Interviewer: The target is Listeria's preprotein translocase subunit SecB, possibly just one domain of it: MKLELIAMTVNELNMVRVGYDDTKIGSEYSDVEIVEIDLADEGEGYFELIFKTGAQIDDLLYYSASIQAKIVAHEIDNETFESEITENIDEAAMPLFAKASQLLTNLSAEVSPIPQIVLFSANYDDSQD

The starting design is a 90-residue minibinder: SSSSSEERERRRRNRRALRRIIKLVLSIAEEIRDEALEAGDERSIKLGSAAIMALANLVQEAIASSEIDEEEVLEKIREIVELYKELAAQ

Here is the predicted structure of the unmutated complex.
Amino acid sequence: MKLELIAMTVNELNMVRVGYDDTKIGSEYSDVEIVEIDLADEGEGYFELIFKTGAQIDDLLYYSASIQAKIVAHEIDNETFESEITENIDEAAMPLFAKASQLLTNLSAEVSPIPQIVLFSANYDDSQD
Amino acid sequence: SSSSSEERERRRRNRRALRRIIKLVLSIAEEIRDEALEAGDERSIKLGSAAIMALANLVQEAIASSEIDEEEVLEKIREIVELYKELAAQ
Repeated sequence: MKLELIAMTVNELNMVRVGYDDTKIGSEYSDVEIVEIDLADEGEGYFELIFKTGAQIDDLLYYSASIQAKIVAHEIDNETFESEITENIDEAAMPLFAKASQLLTNLSAEVSPIPQIVLFSANYDDSQD
Repeated sequence: SSSSSEERERRRRNRRALRRIIKLVLSIAEEIRDEALEAGDERSIKLGSAAIMALANLVQEAIASSEIDEEEVLEKIREIVELYKELAAQ
């Protein structure tokens, strides 16, 4: 199975400074969801992913983002397509992680004197694999 | 035995390499940030910011890549850090 990203949309991009009282502005989350799966010509499929994330960086910043991508899959087995995407969803979402990382890191340079690197591949649980 | 098995192993190696690169970049970026903020002048902040952004862009490209050459990425990290140190020492 080979994946080709054909479209990417930023549905939400937000970063705010945290107040003096240390209260979180929002909840913490990092989720990838499959929002559409379609089979097309033989050996080809389409699906869409949404990556949604929100987190606080120390007592300084809260951010949130929602990125959606449309992906074409080539060289697929029609019978196993959905299960392969589900089992490898984090790999399929790598472009969304990269985009979110880029946007939020860039945005941090506007909100603080020096950038804060935000990387979503780092949310991987080390106890896995 | 199948190409599916070899592809899974390749992806696992890529994930491990990417994880090592991310940990290294975050450590280096934190050090650069601390040095630049301690110096505090406009030039030091701009140099630190540029170096941090170069490191971030490098990792973001690696995250988006289907295949990672860890040695090549590490060499680019070294080049960014060496240039930063050279300019900061002026």

Where do they meet?

Designer: Two binder helices lie against the target's loop from I114 to L119 and the nearby helical stretch around A98 to T105, with further contacts at target E91 and Y124. All structures and binding outcomes here are computed estimates, and none has been measured.

Interviewer: The best design so far is our baseline. Binder R33, in helix 1, packs against target I114 and Q116 and hydrogen-bonds to Q116 and the P115 backbone. Is R33N likely to strengthen binding?

Designer: No, it's predicted to weaken it. Asparagine only grazes I114 and Q116, probably being too short to keep those bonds.

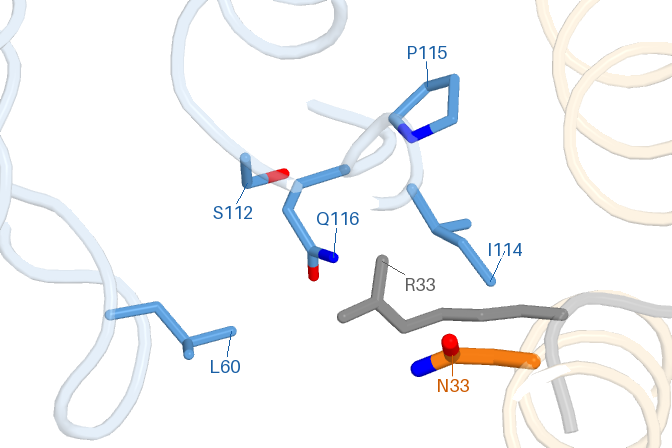
R33N near target I114, P115 and Q116, with the old side chain gray, the new one orange and target residues blue. In every panel, a dashed line is a polar contact in that particular model; the text follows the consensus of the predictions, so the two can differ.

Interviewer: Binder K23 has no steady target contact, while I52, in helix 2, rests on target I114, P115 and I117. Is K23R+I52V a predicted improvement?

Designer: No, it's on par. R23 makes no lasting contact either, and valine keeps isoleucine's partners, though binder I63 loses target A98.

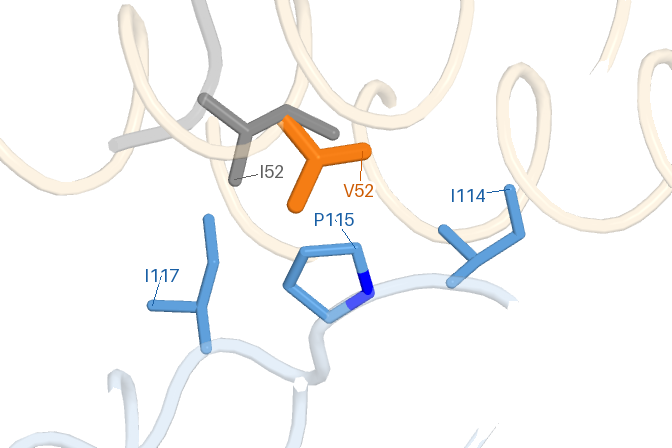
I52V beside target I114, P115 and I117.

Interviewer: Back to binder R33 and its hold on the target loop. How would R33K fare?

Designer: Likely better, so it becomes the baseline. Lysine keeps the I114 packing and the Q116 hydrogen bond. Given asparagine's result, length and positive charge may matter, but the contacts don't explain why lysine beats arginine.

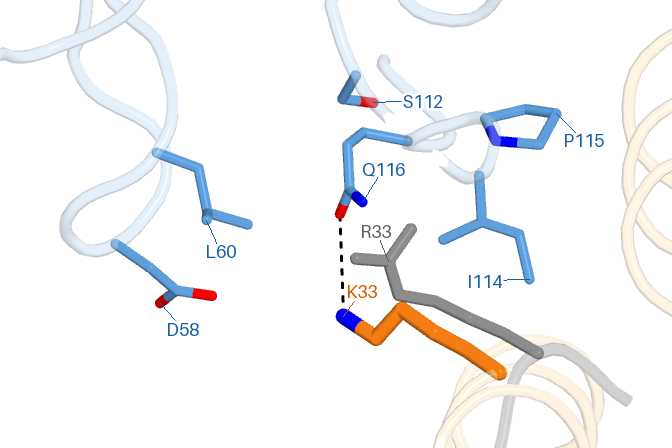
R33K with target I114, P115 and Q116.

Interviewer: In this baseline, binder R15 only brushes target E91 and Y124. Is R15Q likely to strengthen binding?

Designer: No, it's predicted to be neutral. Glutamine settles against target A122, and binder I63 picks up target M94, without a clear benefit.

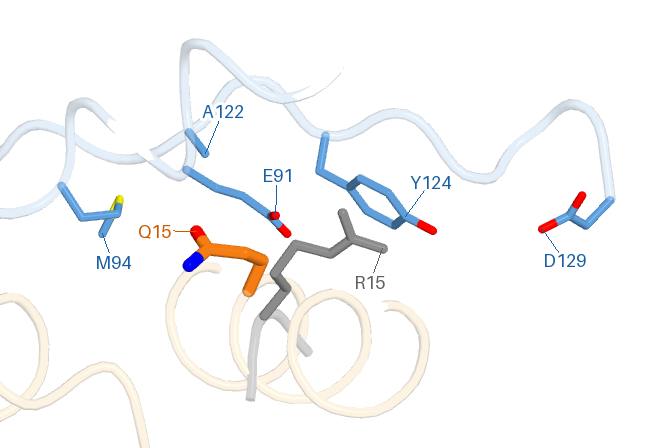
R15Q among target E91, A122 and Y124.

Interviewer: Binder I22, in helix 1, leans on target L119. Does I22K improve on the baseline?

Designer: Yes, greatly, by the predictions, and it carries forward. Lysine still packs against L119 and adds a hydrogen bond to target S121. Its hydrocarbon stem and polar tip seem suited to this edge of the hydrophobic patch. Binder R11, R15 and R16 also gain contacts, with target N88, N123 and Y124 respectively.

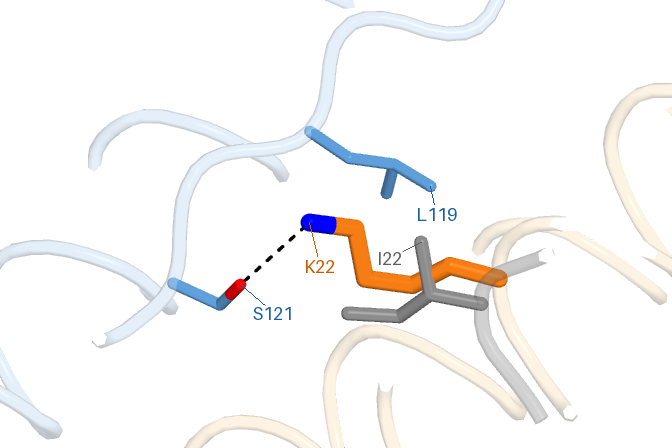
I22K next to target L119 and S121.

Interviewer: Binder S66 sits in a loop, just grazing target M94. How would S66Y fare?

Designer: Likely far worse. Tyrosine reaches target L3, I71, A92 and P95 and hydrogen-bonds to the A92 backbone, but binder R15 and R16 lose contacts around target A122 to Y124. Fitting the ring may shift the binder.

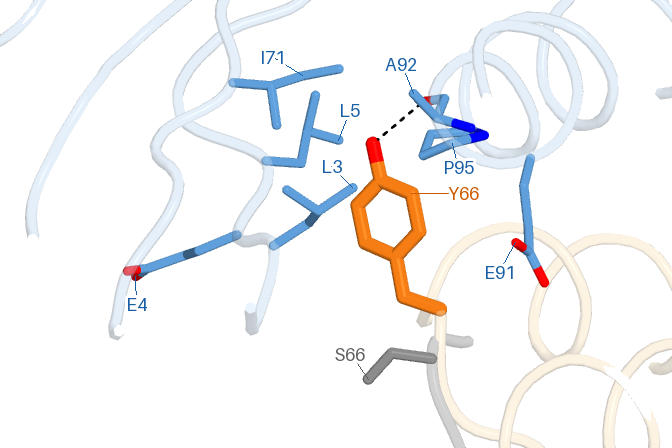
S66Y, with the old binder laid onto the new pose, near target L3, I71, A92 and P95.

Interviewer: At that same lightly touching serine, is S66L likely to strengthen binding?

Designer: No, it's predicted to weaken it sharply. Leucine presses on target E91 and M94, binder R15 loses its salt bridge to E91, and binder E7 approaches that like charge. Binder K33 also loses its bond to target Q116. Again, bulk here seems to disturb contacts elsewhere.

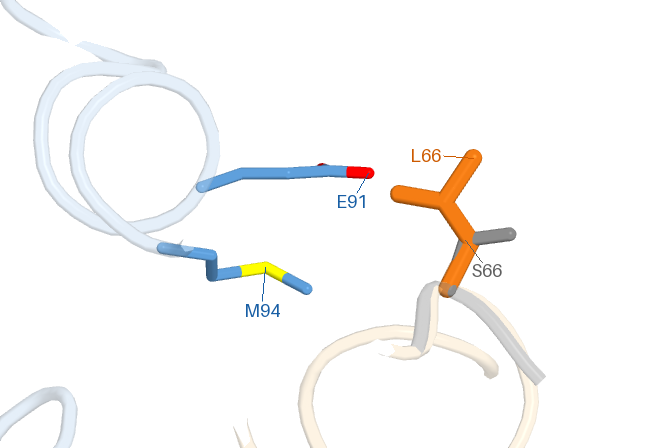
S66L against target E91 and M94.

Interviewer: Binder R19 packs against target Y124 and forms a salt bridge with D126. Binder A56, in helix 2, touches target I117. Is R19K+A56I an improvement?

Designer: No, it's a large predicted step backward. K19 keeps Y124 but loses the bridge, while I56 meets target T105, I117 and L119. The lost bridge or crowding by isoleucine could be responsible; this mutant can't separate them.

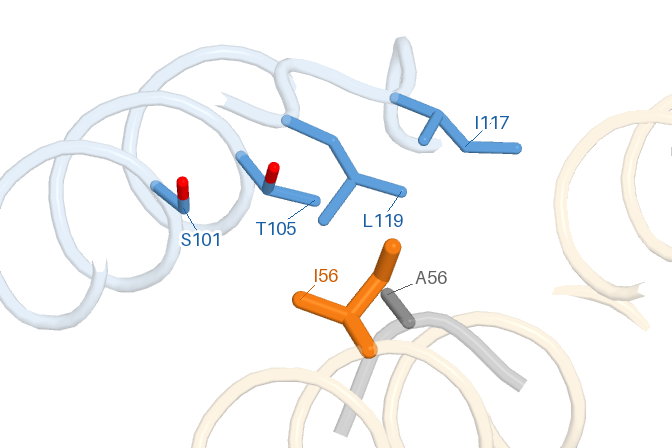
A56I among target S101, T105, I117 and L119.

Interviewer: Returning to binder S66, beside target M94, how would S66P fare?

Designer: Likely on par. Proline hardly touches M94 either, which fits the idea that this loop position tolerates compact residues.

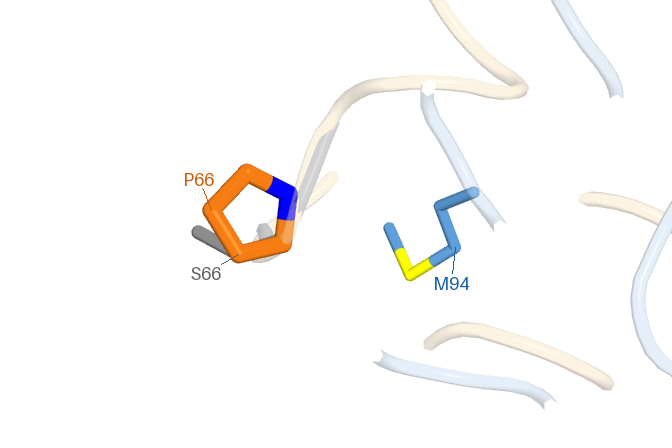
S66P near target M94.

Interviewer: Binder A64, in helix 2, skims target M94 and A98. Is A64G likely to strengthen binding?

Designer: No, probably neutral. Glycine skims the same residues, and binder I63 gains target F120. The methyl group apparently contributes little.

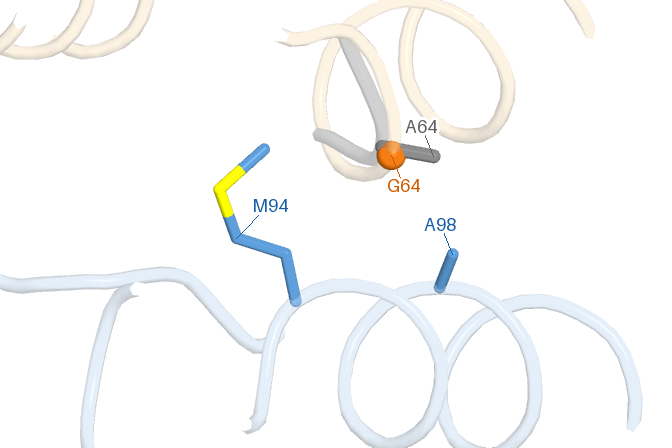
A64G beside target M94 and A98.

Interviewer: Binder E30, in helix 1, makes no consistent target contact. Is E30S a predicted improvement?

Designer: No, it's level with the baseline. Serine makes none either, so the position probably matters little to the interface.

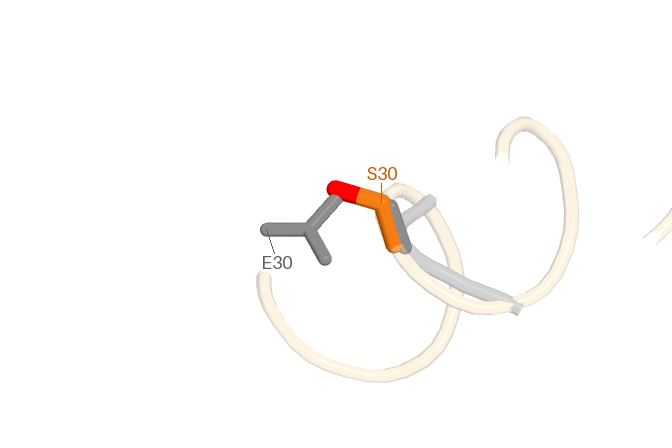
E30S, with no target residue close enough to be drawn.

Interviewer: Binder R16 packs against and hydrogen-bonds to target Y124, and forms a salt bridge with D129. How would R16E fare?

Designer: Likely worse. Glutamate hardly reaches Y124, the bridge goes, and binder R19 loses its own bridge to target D126. A negative charge probably suits this acidic end of the target poorly.

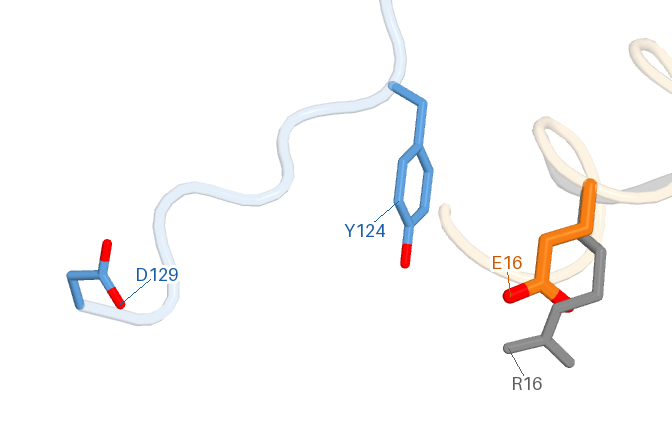
R16E near target Y124 and D129.

Interviewer: Binder L18, in helix 1, rests against target S121. Is L18T likely to strengthen binding?

Designer: No, it probably weakens it. Threonine makes only faint contact with S121, although binder Q60 gains a hydrogen bond to the target's S101 backbone. Threonine's shorter reach and poorer fit in helices may both count.

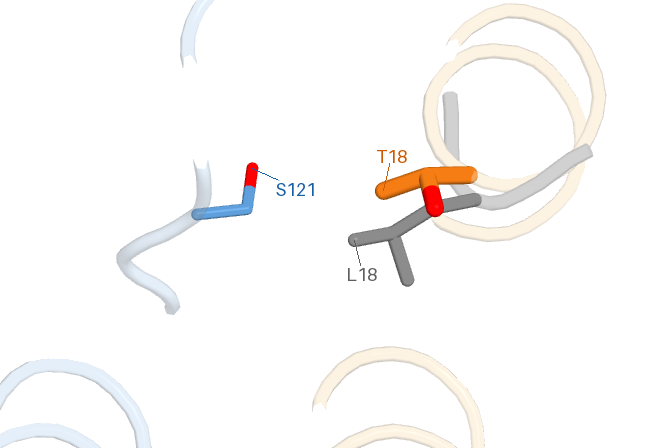
L18T beside target S121.

Interviewer: Binder R12, in the same helix, lies against target Y124. Is R12Y an improvement?

Designer: No, it's computed to be on par. Tyrosine also packs against Y124, suggesting that this contact needs no positive charge.

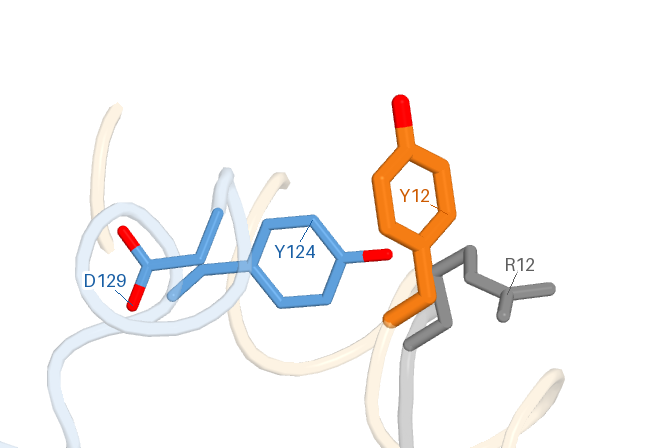
R12Y with target Y124 and D129.

Interviewer: Binder M53, in helix 2, packs against target T105 and P115. How would M53K fare?

Designer: Likely far worse. Lysine keeps P115 but loses T105. It probably puts a charge where nonpolar packing is needed.

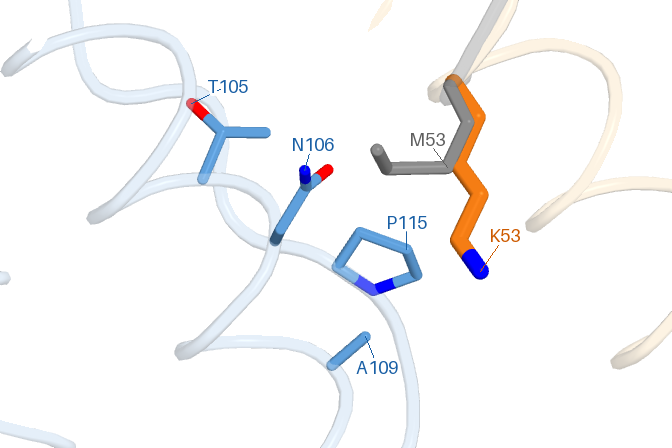
M53K among target T105, N106, A109 and P115.

Interviewer: Binder S3, in a loop, has no stable target contact, and Q60, in helix 2, lies against target S101 and Q102. Is S3L+Q60I likely to strengthen binding?

Designer: Yes, it's predicted to, and both edits are kept. Binder L3 touches target E87, while I60 adds target A98 to glutamine's partners. Binder R15 loses its bond to the target's N123 backbone, and L18 loses target S121. Extra nonpolar packing may explain the gain, but neither edit can take the credit alone.

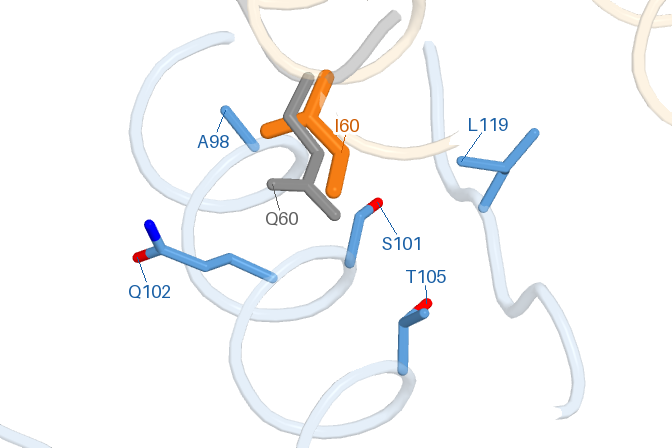
Q60I against target A98, S101 and Q102.

Interviewer: Which design comes out best overall?

Designer: The one carrying S3L+I22K+R33K+Q60I. It has a confidently modelled interface and is predicted to bind far better than the start.

Its sequence is: SSLSSEERERRRRNRRALRRIKKLVLSIAEEIKDEALEAGDERSIKLGSAAIMALANLVIEAIASSEIDEEEVLEKIREIVELYKELAAQ

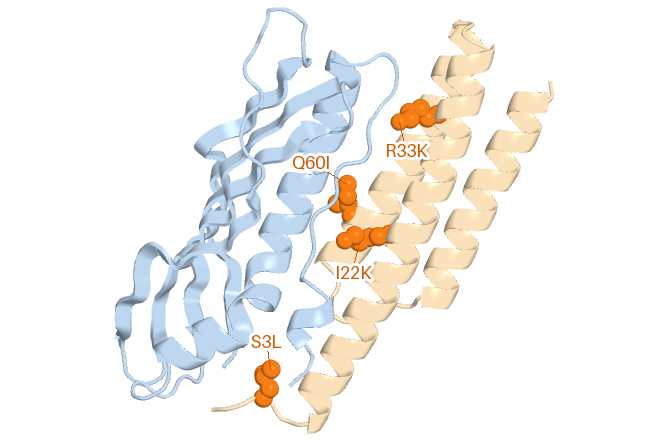
The final complex, with the target pale blue, the binder pale orange and side chains that differ from the start as orange spheres.

Interviewer: So what does this target want from a binder?

Designer: The predictions favor a nonpolar center. Binder L26, A29, L37, I52, A56 and V59 cover target I114, I117 and L119, while M53 spans target T105 and P115. Binder I60 and I63 meet the helix around target A98, though I60 is favored only in combination with L3.

At the edges, they favor long, positively charged side chains: lysine at binder 22 to reach target L119 and S121, lysine at 33 beside target I114, and arginine at 16 against target Y124. Binder 12, 15, 30 and 64 tolerate the substitutions tried.

They argue against lysine at binder 53, glutamate at 16, the shorter residues tried at 18 and 33, the R19K+A56I pair, and bulk at 66, where added contacts come with much weaker predicted binding.